The target is a DUF192 domain-containing protein from an unclassified Bordetella.

Target sequence, possibly one domain of the full protein: MAGPTHAQGITEPQAVLPKTQLSAGIHIIQAEVANSDETRQRGLMFRKRLDGNDGMLFVFERPDKQCFWMHNTPLPLSIAFIADDGTIVNIDDMAPETDDTHCSRKPVRYALEMAQGWFADHGISAGKKIDGLP

Starting antibody Fv, numbered sequentially along each chain (H: marks heavy-chain residues, L: marks light-chain residues, and target residues have no prefix): VH: QVKLVESGGGVVQPGRSLRLSCEASGFTFSDYYIHWVRQAPGKGLEWVAVITSVLGKTYYADSVKGRFTISRDNSKNTVFMQMDSLRAEDTAVYYCHRIEYKIGKEYYYWGQGTLVTVSS VL: DIQMTQSPSTLSASVGDRVTITCRASQSIEKFLAWYQQKAGKAPKLLIYKASNLGSGVPSRFSGSGSETDFTLTISSLQPDDVATYYCQQLPKTLRTFGQGTKVEIK

Here is the predicted structure of the unmutated complex.
């Protein structure tokens, strides 16, 4: 049966994306990689679970200022904005289903979403490096 | 077709209550945020309230916080706004409104509006 | 709250003129700004989203520009059908505020 075309809005979670392993010091992260316009816009919208050290890594074609929101996103998240060299620029906590934007303080090549509090719980702050970035 | 139809407007005295309805069709109602926006006669647009999709969270403009309550009944495809302790400055056309976020495009939908008159 | 200030409040121009309306935000809203057209007795109609993207079915004589706090709506060649009131709106806060409006008239 033919499904709906791109004429419909985003109304369901996207399929689980290919994962990559990242690390922050000794801490291992299993991140789904969103590296296209569609996968980046969908992100974790409508997603109901994000377990343990699972996250989503947003990959941009070039460094730029990036802004994220929690539209249709019921999970509480934290976001780390990551420069081209893998250095975390800033980290924000984002409340579920808020449209307030959270932006990188500098141009970034990556953004990493984890369950809210994950970075603080693992002692990870701005200035720390993320390894394994594509 | 996406359709939003407001009802329940009327003339009321200050201090009284009124309940507005916005009946939706042509889309999966439960998946979308629904907003109320109002416009006093001869004046500009003012955002009033929103109810979210998944969690049903509610947010209000300061001018109505504590007096207005937005709610939704997904089984009836309807958003309500209970307006208590009405004031003359609440006199306006009330629109319900939603935005559809597609890949690379956004679509904005408005109802026709319902007039609320609070006369002192 | 983010305050949105439009100017001018009223603008009179001739058919064919380039028309410019400005909107200033009290703090940065990046580029998350919409422009609306509203004709008397009608609901608002989207013209521009994200500061510069043309809404569906909107004539190409409309354009938007700007970022951070200063934004512009331009009508490259004013037409009689463009007589209306125009509003900007900020979107990066859940409490979405509008500018006070700009009424555009034909001389």
């Amino acid at each position: 049966m033919a499904g709906p075309t791109h004429a419909q809005g985003i109304t369901e979670p996207q399929a689980v994306l290919p994962k990559t392993q990242l690390s922050a010091g000794i801490h291992i992260i299993q991140a789904e990689v969103a590296n296209s316009d569609e996968t980046r816009q969908r992100g974790l919208m409508f997603r109901k679970r994000l377990d343990g050290n699972d996250g989503m890594l947003f990959v941009f074609e070039r460094p730029d200022k990036q802004c994220f929101w929690m539209h249709n996103t019921p999970l509480p998240l934290s976001i780390a904005f990551i420069a081209d060299d893998g250095t975390i620029v800033n980290i924000d906590d984002m409340a579920p289903e808020t449209d307030d934007t959270h932006c990188s303080r500098k141009p970034v090549r990556y953004a990493l979403e984890m369950a809210q509090g994950w970075f603080a719980d693992h002692g990870i702050s701005a200035g720390k490096k993320i390894d394994g970035l594509p | 077709q996406v359709k939003l139809v407001e009802s329940g407007g009327g003339v009321v005295q200050p201090g009284r209550s009124l309940r507005l309805s916005c009946e939706a069709s042509g889309f999966t109602f439960s998946d979308y945020y629904i907003h109320w926006v109002r416009q006093a006669p001869g004046k500009g647009l003012e955002w009033v309230a929103v109810i979210t999709s998944v969690l049903g969270k509610t947010y209000y403009a300061d001018s109505v916080k504590g007096r207005f309550t937005i709610s939704r009944d997904n089984s009836k495809n309807t958003v309500f706004m209970q307006m208590d302790s009405l004031r003359a400055e609440d006199t306006a056309v009330y629109y319900c409104h939603r935005i559809e976020y597609k890949i690379g495009k956004e679509y904005y939908y408005w109802g026709q509006g319902t007039l609320v008159t609070v006369s002192s | 709250d983010i305050q949105m200030t439009q100017s001018p409040s009223t603008l009179s121009a001739s058919v064919g003129d380039r028309v410019t309306i400005t909107c200033r935000a009290s703090q940065s809203i990046e580029k998350f700004l919409a422009w609306y057209q509203q004709k008397a007795g009608k609901a608002p109609k989207l013209l521009i989203y994200k500061a510069s993207n043309l809404g569906s079915g909107v004539p190409s004589r409309f354009s938007g520009s700007g970022s951070e706090t200063d934004f512009t709506l331009t009508i490259s060649s004013l037409q009689p059908d463009d007589v209306a009131t125009y509003y900007c709106q900020q979107l990066p806060k859940t409490l979405r505020t509008f500018g006070q409006g700009t009424k555009v008239e034909i001389k």

All structures and binding effects here come from computational prediction, not measurement.

## H:Ile103Pro

H:Ile103, in CDR-H3, rests against Glu38 and Gln41 on a target helix. With proline here, predicted binding falls sharply, and the starting design remains the reference, the best design so far.

The variant cannot be placed reliably on the target, so there are no new contacts to read. Proline restricts the backbone and may distort the loop.

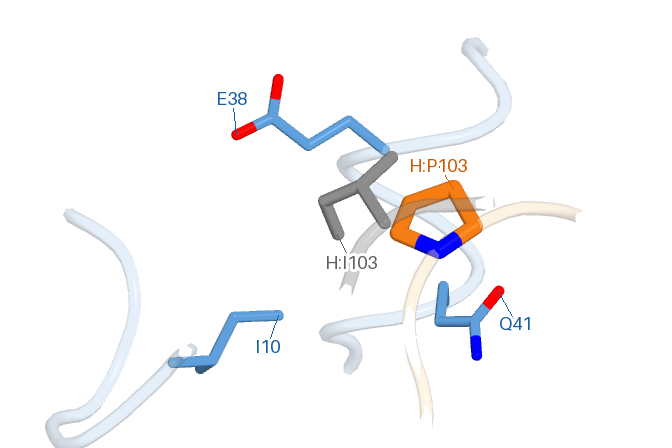
H:Ile103Pro, with the old side chain in gray, the new one in orange, and target residues Ile10, Glu38 and Gln41 in blue. Dashes in these pictures mark polar contacts in a single prediction; a bond that most other predictions lack is treated as absent in the text.

## L:Glu30Tyr

L:Glu30, in CDR-L1, forms a salt bridge with the target's Lys65 and touches Cys67 and Cys103. Tyrosine leaves the binder's predicted potency about the same, and the reference keeps glutamate.

The tyrosine lies against Lys65 and Cys67. The salt bridge therefore seems replaceable, perhaps because the new packing makes up for it.

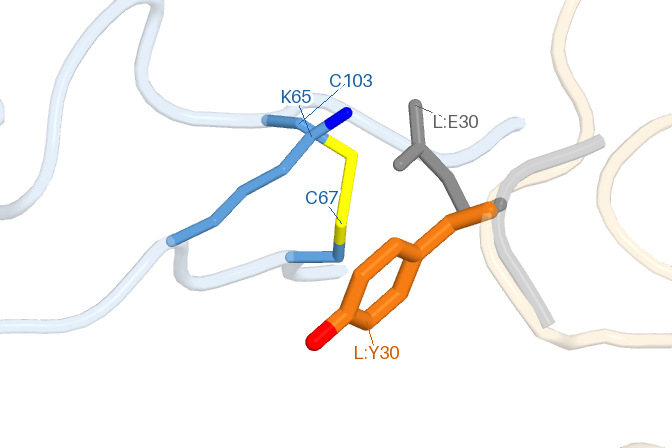
L:Glu30Tyr beside target residues Lys65, Cys67 and Cys103.

## H:Tyr101Pro

H:Tyr101, in CDR-H3, sits against the rings of the target's Trp69 and His71. When proline is modeled here, the complex is strongly destabilized, and the mutation is dropped.

No dependable binding arrangement emerges. Proline both removes an aromatic surface and constrains the backbone, and this variant cannot separate the two effects.

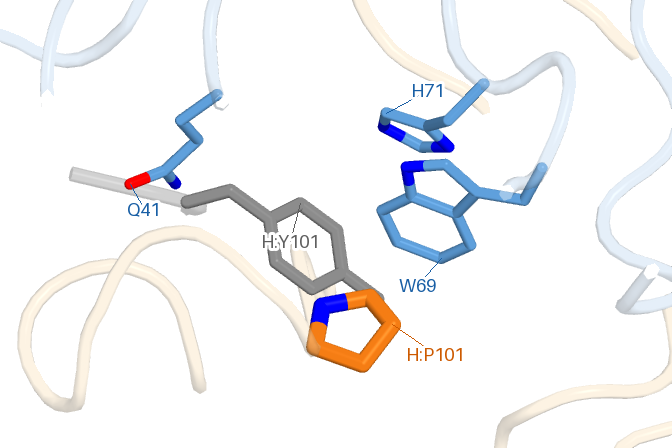
H:Tyr101Pro laid onto the reference pose, with target residues Gln41, Trp69 and His71.

## H:Leu55Lys

H:Leu55, in CDR-H2, touches the target's Pro74 and Glu97, and its backbone hydrogen-bonds to Glu97. For predicted binding, lysine is detrimental, so leucine stays.

Lysine keeps all these contacts, which leaves the decline unexplained. It gains no salt bridge with Glu97, so one possibility is that its charge is partly shielded from water without compensation.

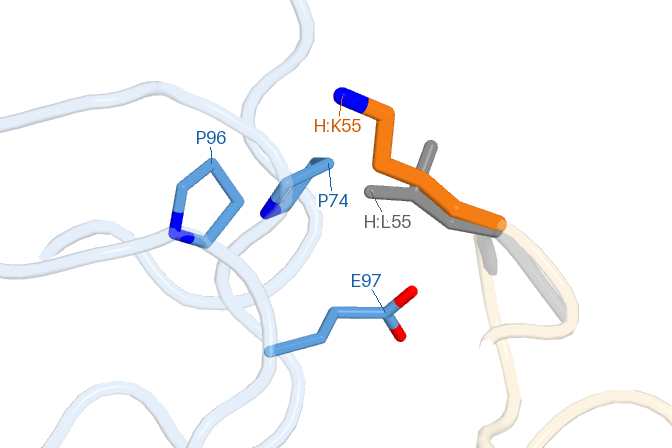
H:Leu55Lys near target residues Pro74, Pro96 and Glu97.

## H:Ile103Phe

This variant puts an aromatic ring where H:Ile103 meets Glu38 and Gln41. Computed binding drops steeply, and the reference is unchanged.

The antibody's placement is too uncertain to assign contacts. Phenylalanine is hydrophobic like isoleucine, so its greater bulk and flat shape are the likelier problem.

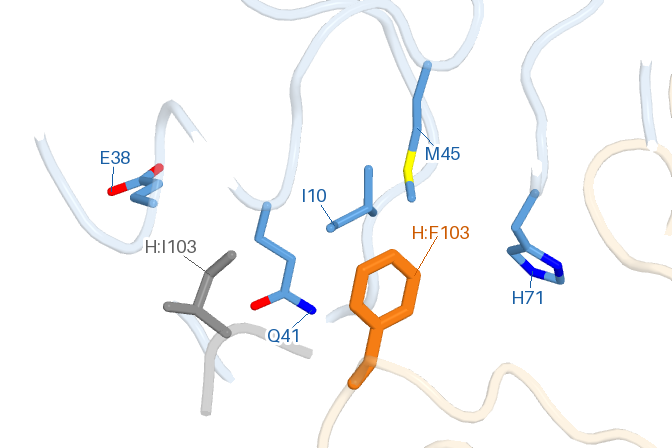
H:Ile103Phe laid onto the reference pose, among target residues Ile10, Glu38, Gln41, Met45 and His71.

## H:Ile103Val

Valine shortens the same isoleucine, which touches Glu38 and Gln41, by one carbon. The mutation is predicted to make the binder neither appreciably more nor less potent, and it is not adopted.

Valine contacts Asp37 and Glu38 on the helix. Taken with proline and phenylalanine, this suggests that the site suits a compact, beta-branched side chain.

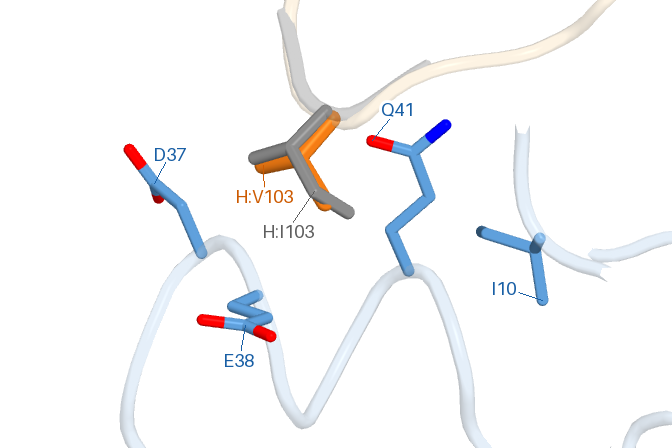
H:Ile103Val with target residues Ile10, Asp37, Glu38 and Gln41.

## H:Ser53Arg

H:Ser53, in CDR-H2, hydrogen-bonds to the target's Asn72 and Glu97. With arginine in its place, the modeled complex is much less stable, so serine is retained.

Arginine reaches Phe46 and bonds to Glu97 through its backbone, but the Asn72 bond disappears, as does the contact between H:Tyr32 and the target's Thr11. The long side chain probably cannot fit where the small hydroxyl does.

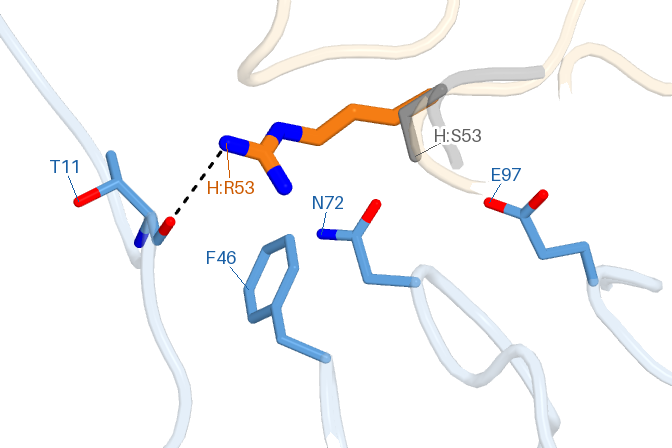
H:Ser53Arg with target residues Thr11, Phe46, Asn72 and Glu97.

## H:Ser53Asn

Here an amide replaces the hydroxyl of H:Ser53, the partner of Asn72 and Glu97. In terms of predicted binding, the mutation is highly detrimental and is set aside.

The prediction gives no trustworthy complex to inspect. Asparagine can form hydrogen bonds, so even a modest increase in size may spoil the local geometry.

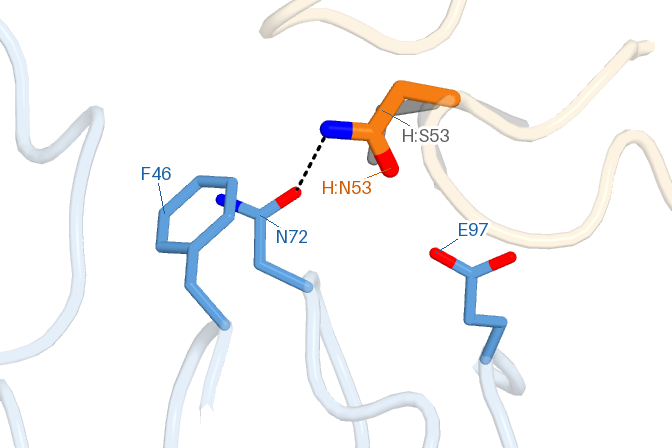
H:Ser53Asn beside target residues Phe46, Asn72 and Glu97.

## L:Pro92Val

L:Pro92, in CDR-L3, lies against the target's Thr101, and their backbones share a hydrogen bond. With valine, predicted binding goes up, and this variant becomes the reference.

Valine makes the same contacts, so they do not explain the gain. Releasing proline's ring constraint may let the loop settle more comfortably against the target.

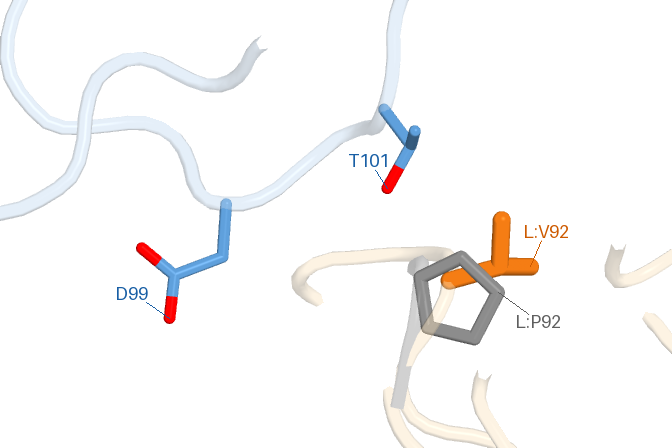
L:Pro92Val near target residues Asp99 and Thr101.

## H:Tyr33Gln

In the new reference, H:Tyr33 of CDR-H1 touches the target's His71 and Glu97 and hydrogen-bonds to the backbone of Asn72. Glutamine renders the binder more potent in the prediction, and it joins L:Pro92Val in the reference.

Glutamine keeps the His71 contact and trades the others for a hydrogen bond to Asp99. Elsewhere, H:Val54 now touches Lys48 and L:Arg96 presses against Asp99, while H:Lys102 loses its links to Ala7 and Gln41. An amide is a good donor to a carboxylate, and the slimmer side chain may also let the target's acidic loop sit closer.

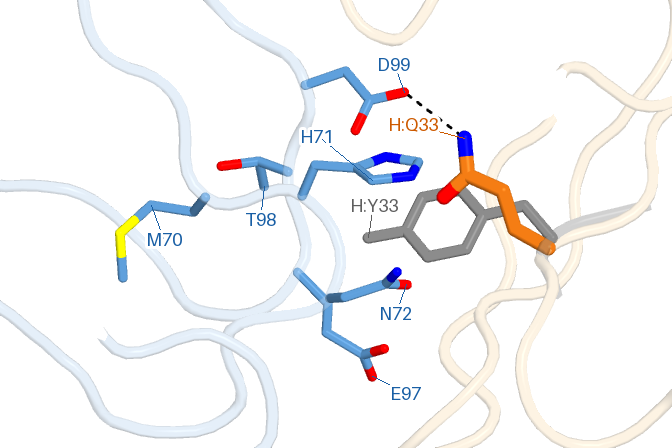
H:Tyr33Gln among target residues including His71, Asn72, Glu97 and Asp99.

## H:Ser53Gln

H:Ser53 now hydrogen-bonds to Asn72 and, through its backbone, to Glu97. Modeling glutamine here greatly destabilizes the complex, and the reference stands.

Glutamine holds Asn72 but loses Glu97. H:Lys102 picks up contacts with Ala7 and Gln8, yet the H:Gln33 bond to Asp99 vanishes, along with the recently gained packing of H:Val54 and L:Arg96. As with arginine and asparagine, extra bulk is the likely cause.

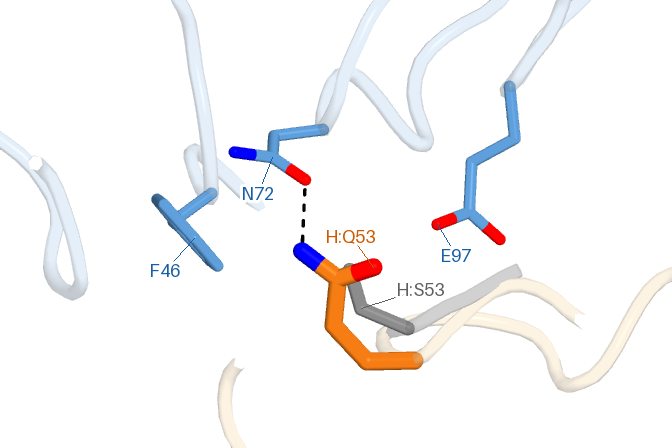
H:Ser53Gln with target residues Phe46, Asn72 and Glu97.

## L:Phe32Ile

L:Phe32, in CDR-L1, leans on the target's Cys67 and Thr101. As far as predicted binding goes, isoleucine is roughly neutral, and phenylalanine is kept.

Isoleucine only grazes Thr101, and L:Arg96 loses its packing against Asp99. That these losses cost so little suggests the aromatic ring is not a major anchor.

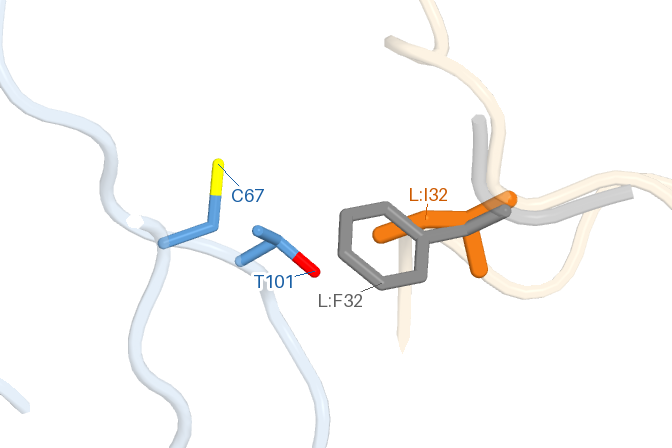
L:Phe32Ile beside target residues Cys67 and Thr101.

## L:Glu30Lys

This mutation reverses the charge of L:Glu30, which pairs with Lys65 and touches Cys67 and Cys103. Expected binding goes far down, so glutamate stays.

Lysine still touches both cysteines, but the salt bridge is gone. The H:Gln33 bond to Asp99, the H:Val54 contact with Lys48 and a bond from L:Val92 to Thr101 also go, although H:Lys102 regains Ala7. Since tyrosine gives up the salt bridge at little cost, repulsion from Lys65 is the more plausible explanation.

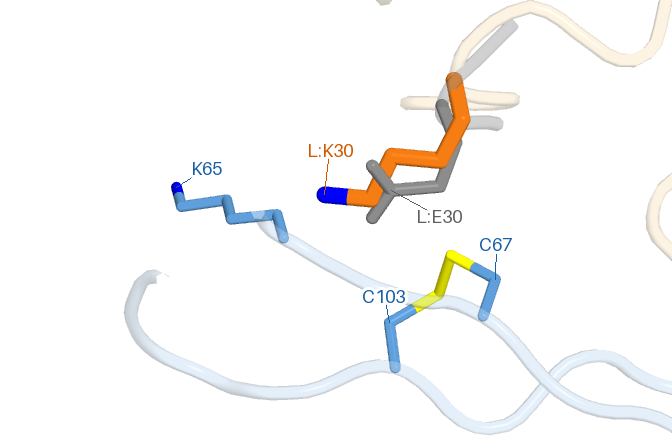
L:Glu30Lys with target residues Lys65, Cys67 and Cys103.

## L:Thr94Leu

L:Thr94, in CDR-L3, hydrogen-bonds to the backbone of the target's Asp99 and holds Asp100 through both side chain and backbone. Leucine is predicted to make the binder far less potent and is not carried forward.

Leucine rests on Asp99 and keeps only the backbone bond to Asp100. Hydrogen bonds from H:Tyr59 to Glu97 and from L:Val92 to Thr101 are lost too, as is the H:Val54 contact with Lys48. A larger, nonpolar group is probably a poor substitute for a hydroxyl against this acidic loop.

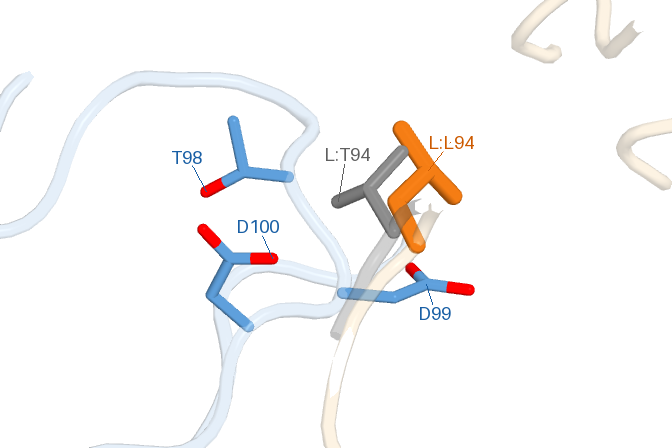
L:Thr94Leu near target residues Thr98, Asp99 and Asp100.

## H:Tyr101Arg

Arginine replaces the ring that H:Tyr101 sets against Trp69 and His71. The modeled complex is markedly destabilized, and tyrosine remains.

Arginine touches Trp69 but not His71, and L:Arg96 loses its packing against Asp99. Together with the proline result, this suggests that the aromatic ring itself matters.

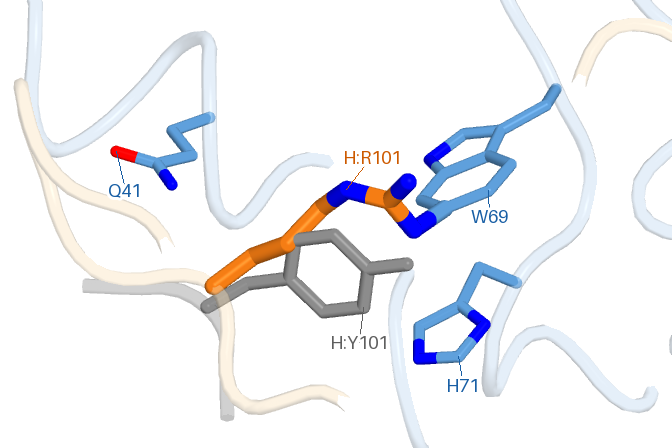
H:Tyr101Arg with target residues Gln41, Trp69 and His71.

## The resulting design and what the target favors

The best design carries L:Pro92Val and H:Tyr33Gln. It is predicted to bind far better than the starting antibody, and its interface is modeled with confidence.

Final sequence: VH: QVKLVESGGGVVQPGRSLRLSCEASGFTFSDYQIHWVRQAPGKGLEWVAVITSVLGKTYYADSVKGRFTISRDNSKNTVFMQMDSLRAEDTAVYYCHRIEYKIGKEYYYWGQGTLVTVSS VL: DIQMTQSPSTLSASVGDRVTITCRASQSIEKFLAWYQQKAGKAPKLLIYKASNLGSGVPSRFSGSGSETDFTLTISSLQPDDVATYYCQQLVKTLRTFGQGTKVEIK

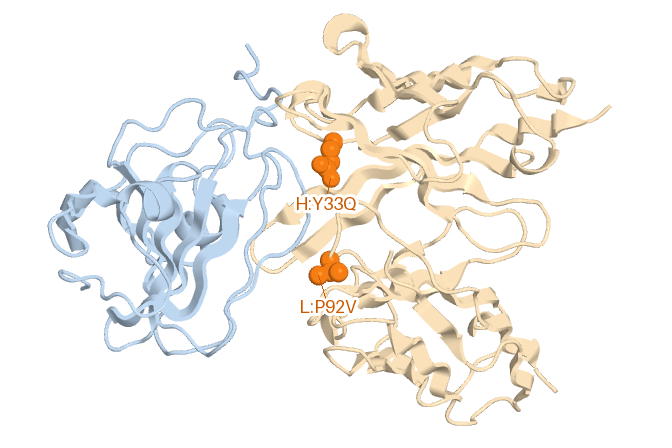
The whole final complex, with the target in pale blue, the binder in pale orange, and H:Gln33 and L:Val92 as orange spheres.

The predictions favor a binder that surrounds the target's acidic loop, from Glu97 to Thr101, with hydrogen-bond partners. H:Thr52, H:Tyr59 and the backbone of H:Ser53 through H:Leu55 hold Glu97. H:Gln33 and L:Arg96 engage Asp99, while L:Thr94 supplies a hydroxyl to Asp99 and Asp100. Beside Thr101, valine is preferred to proline at L:92.

Around that loop, they favor a small hydroxyl at H:53 for Asn72, leucine over lysine at H:55 by Pro74, an aromatic ring at H:101 against Trp69 and His71, and isoleucine or valine at H:103 against the helix. CDR-L1 allows some freedom, accepting glutamate or tyrosine at L:30 and phenylalanine or isoleucine at L:32.

They argue against enlarging H:53, placing proline at H:101 or H:103, putting a bulky ring at H:103, or making L:94 nonpolar. Although the target's central loop is acidic, positive charge is disfavored wherever it is introduced: at H:53, H:55, H:101 and, next to Lys65, at L:30.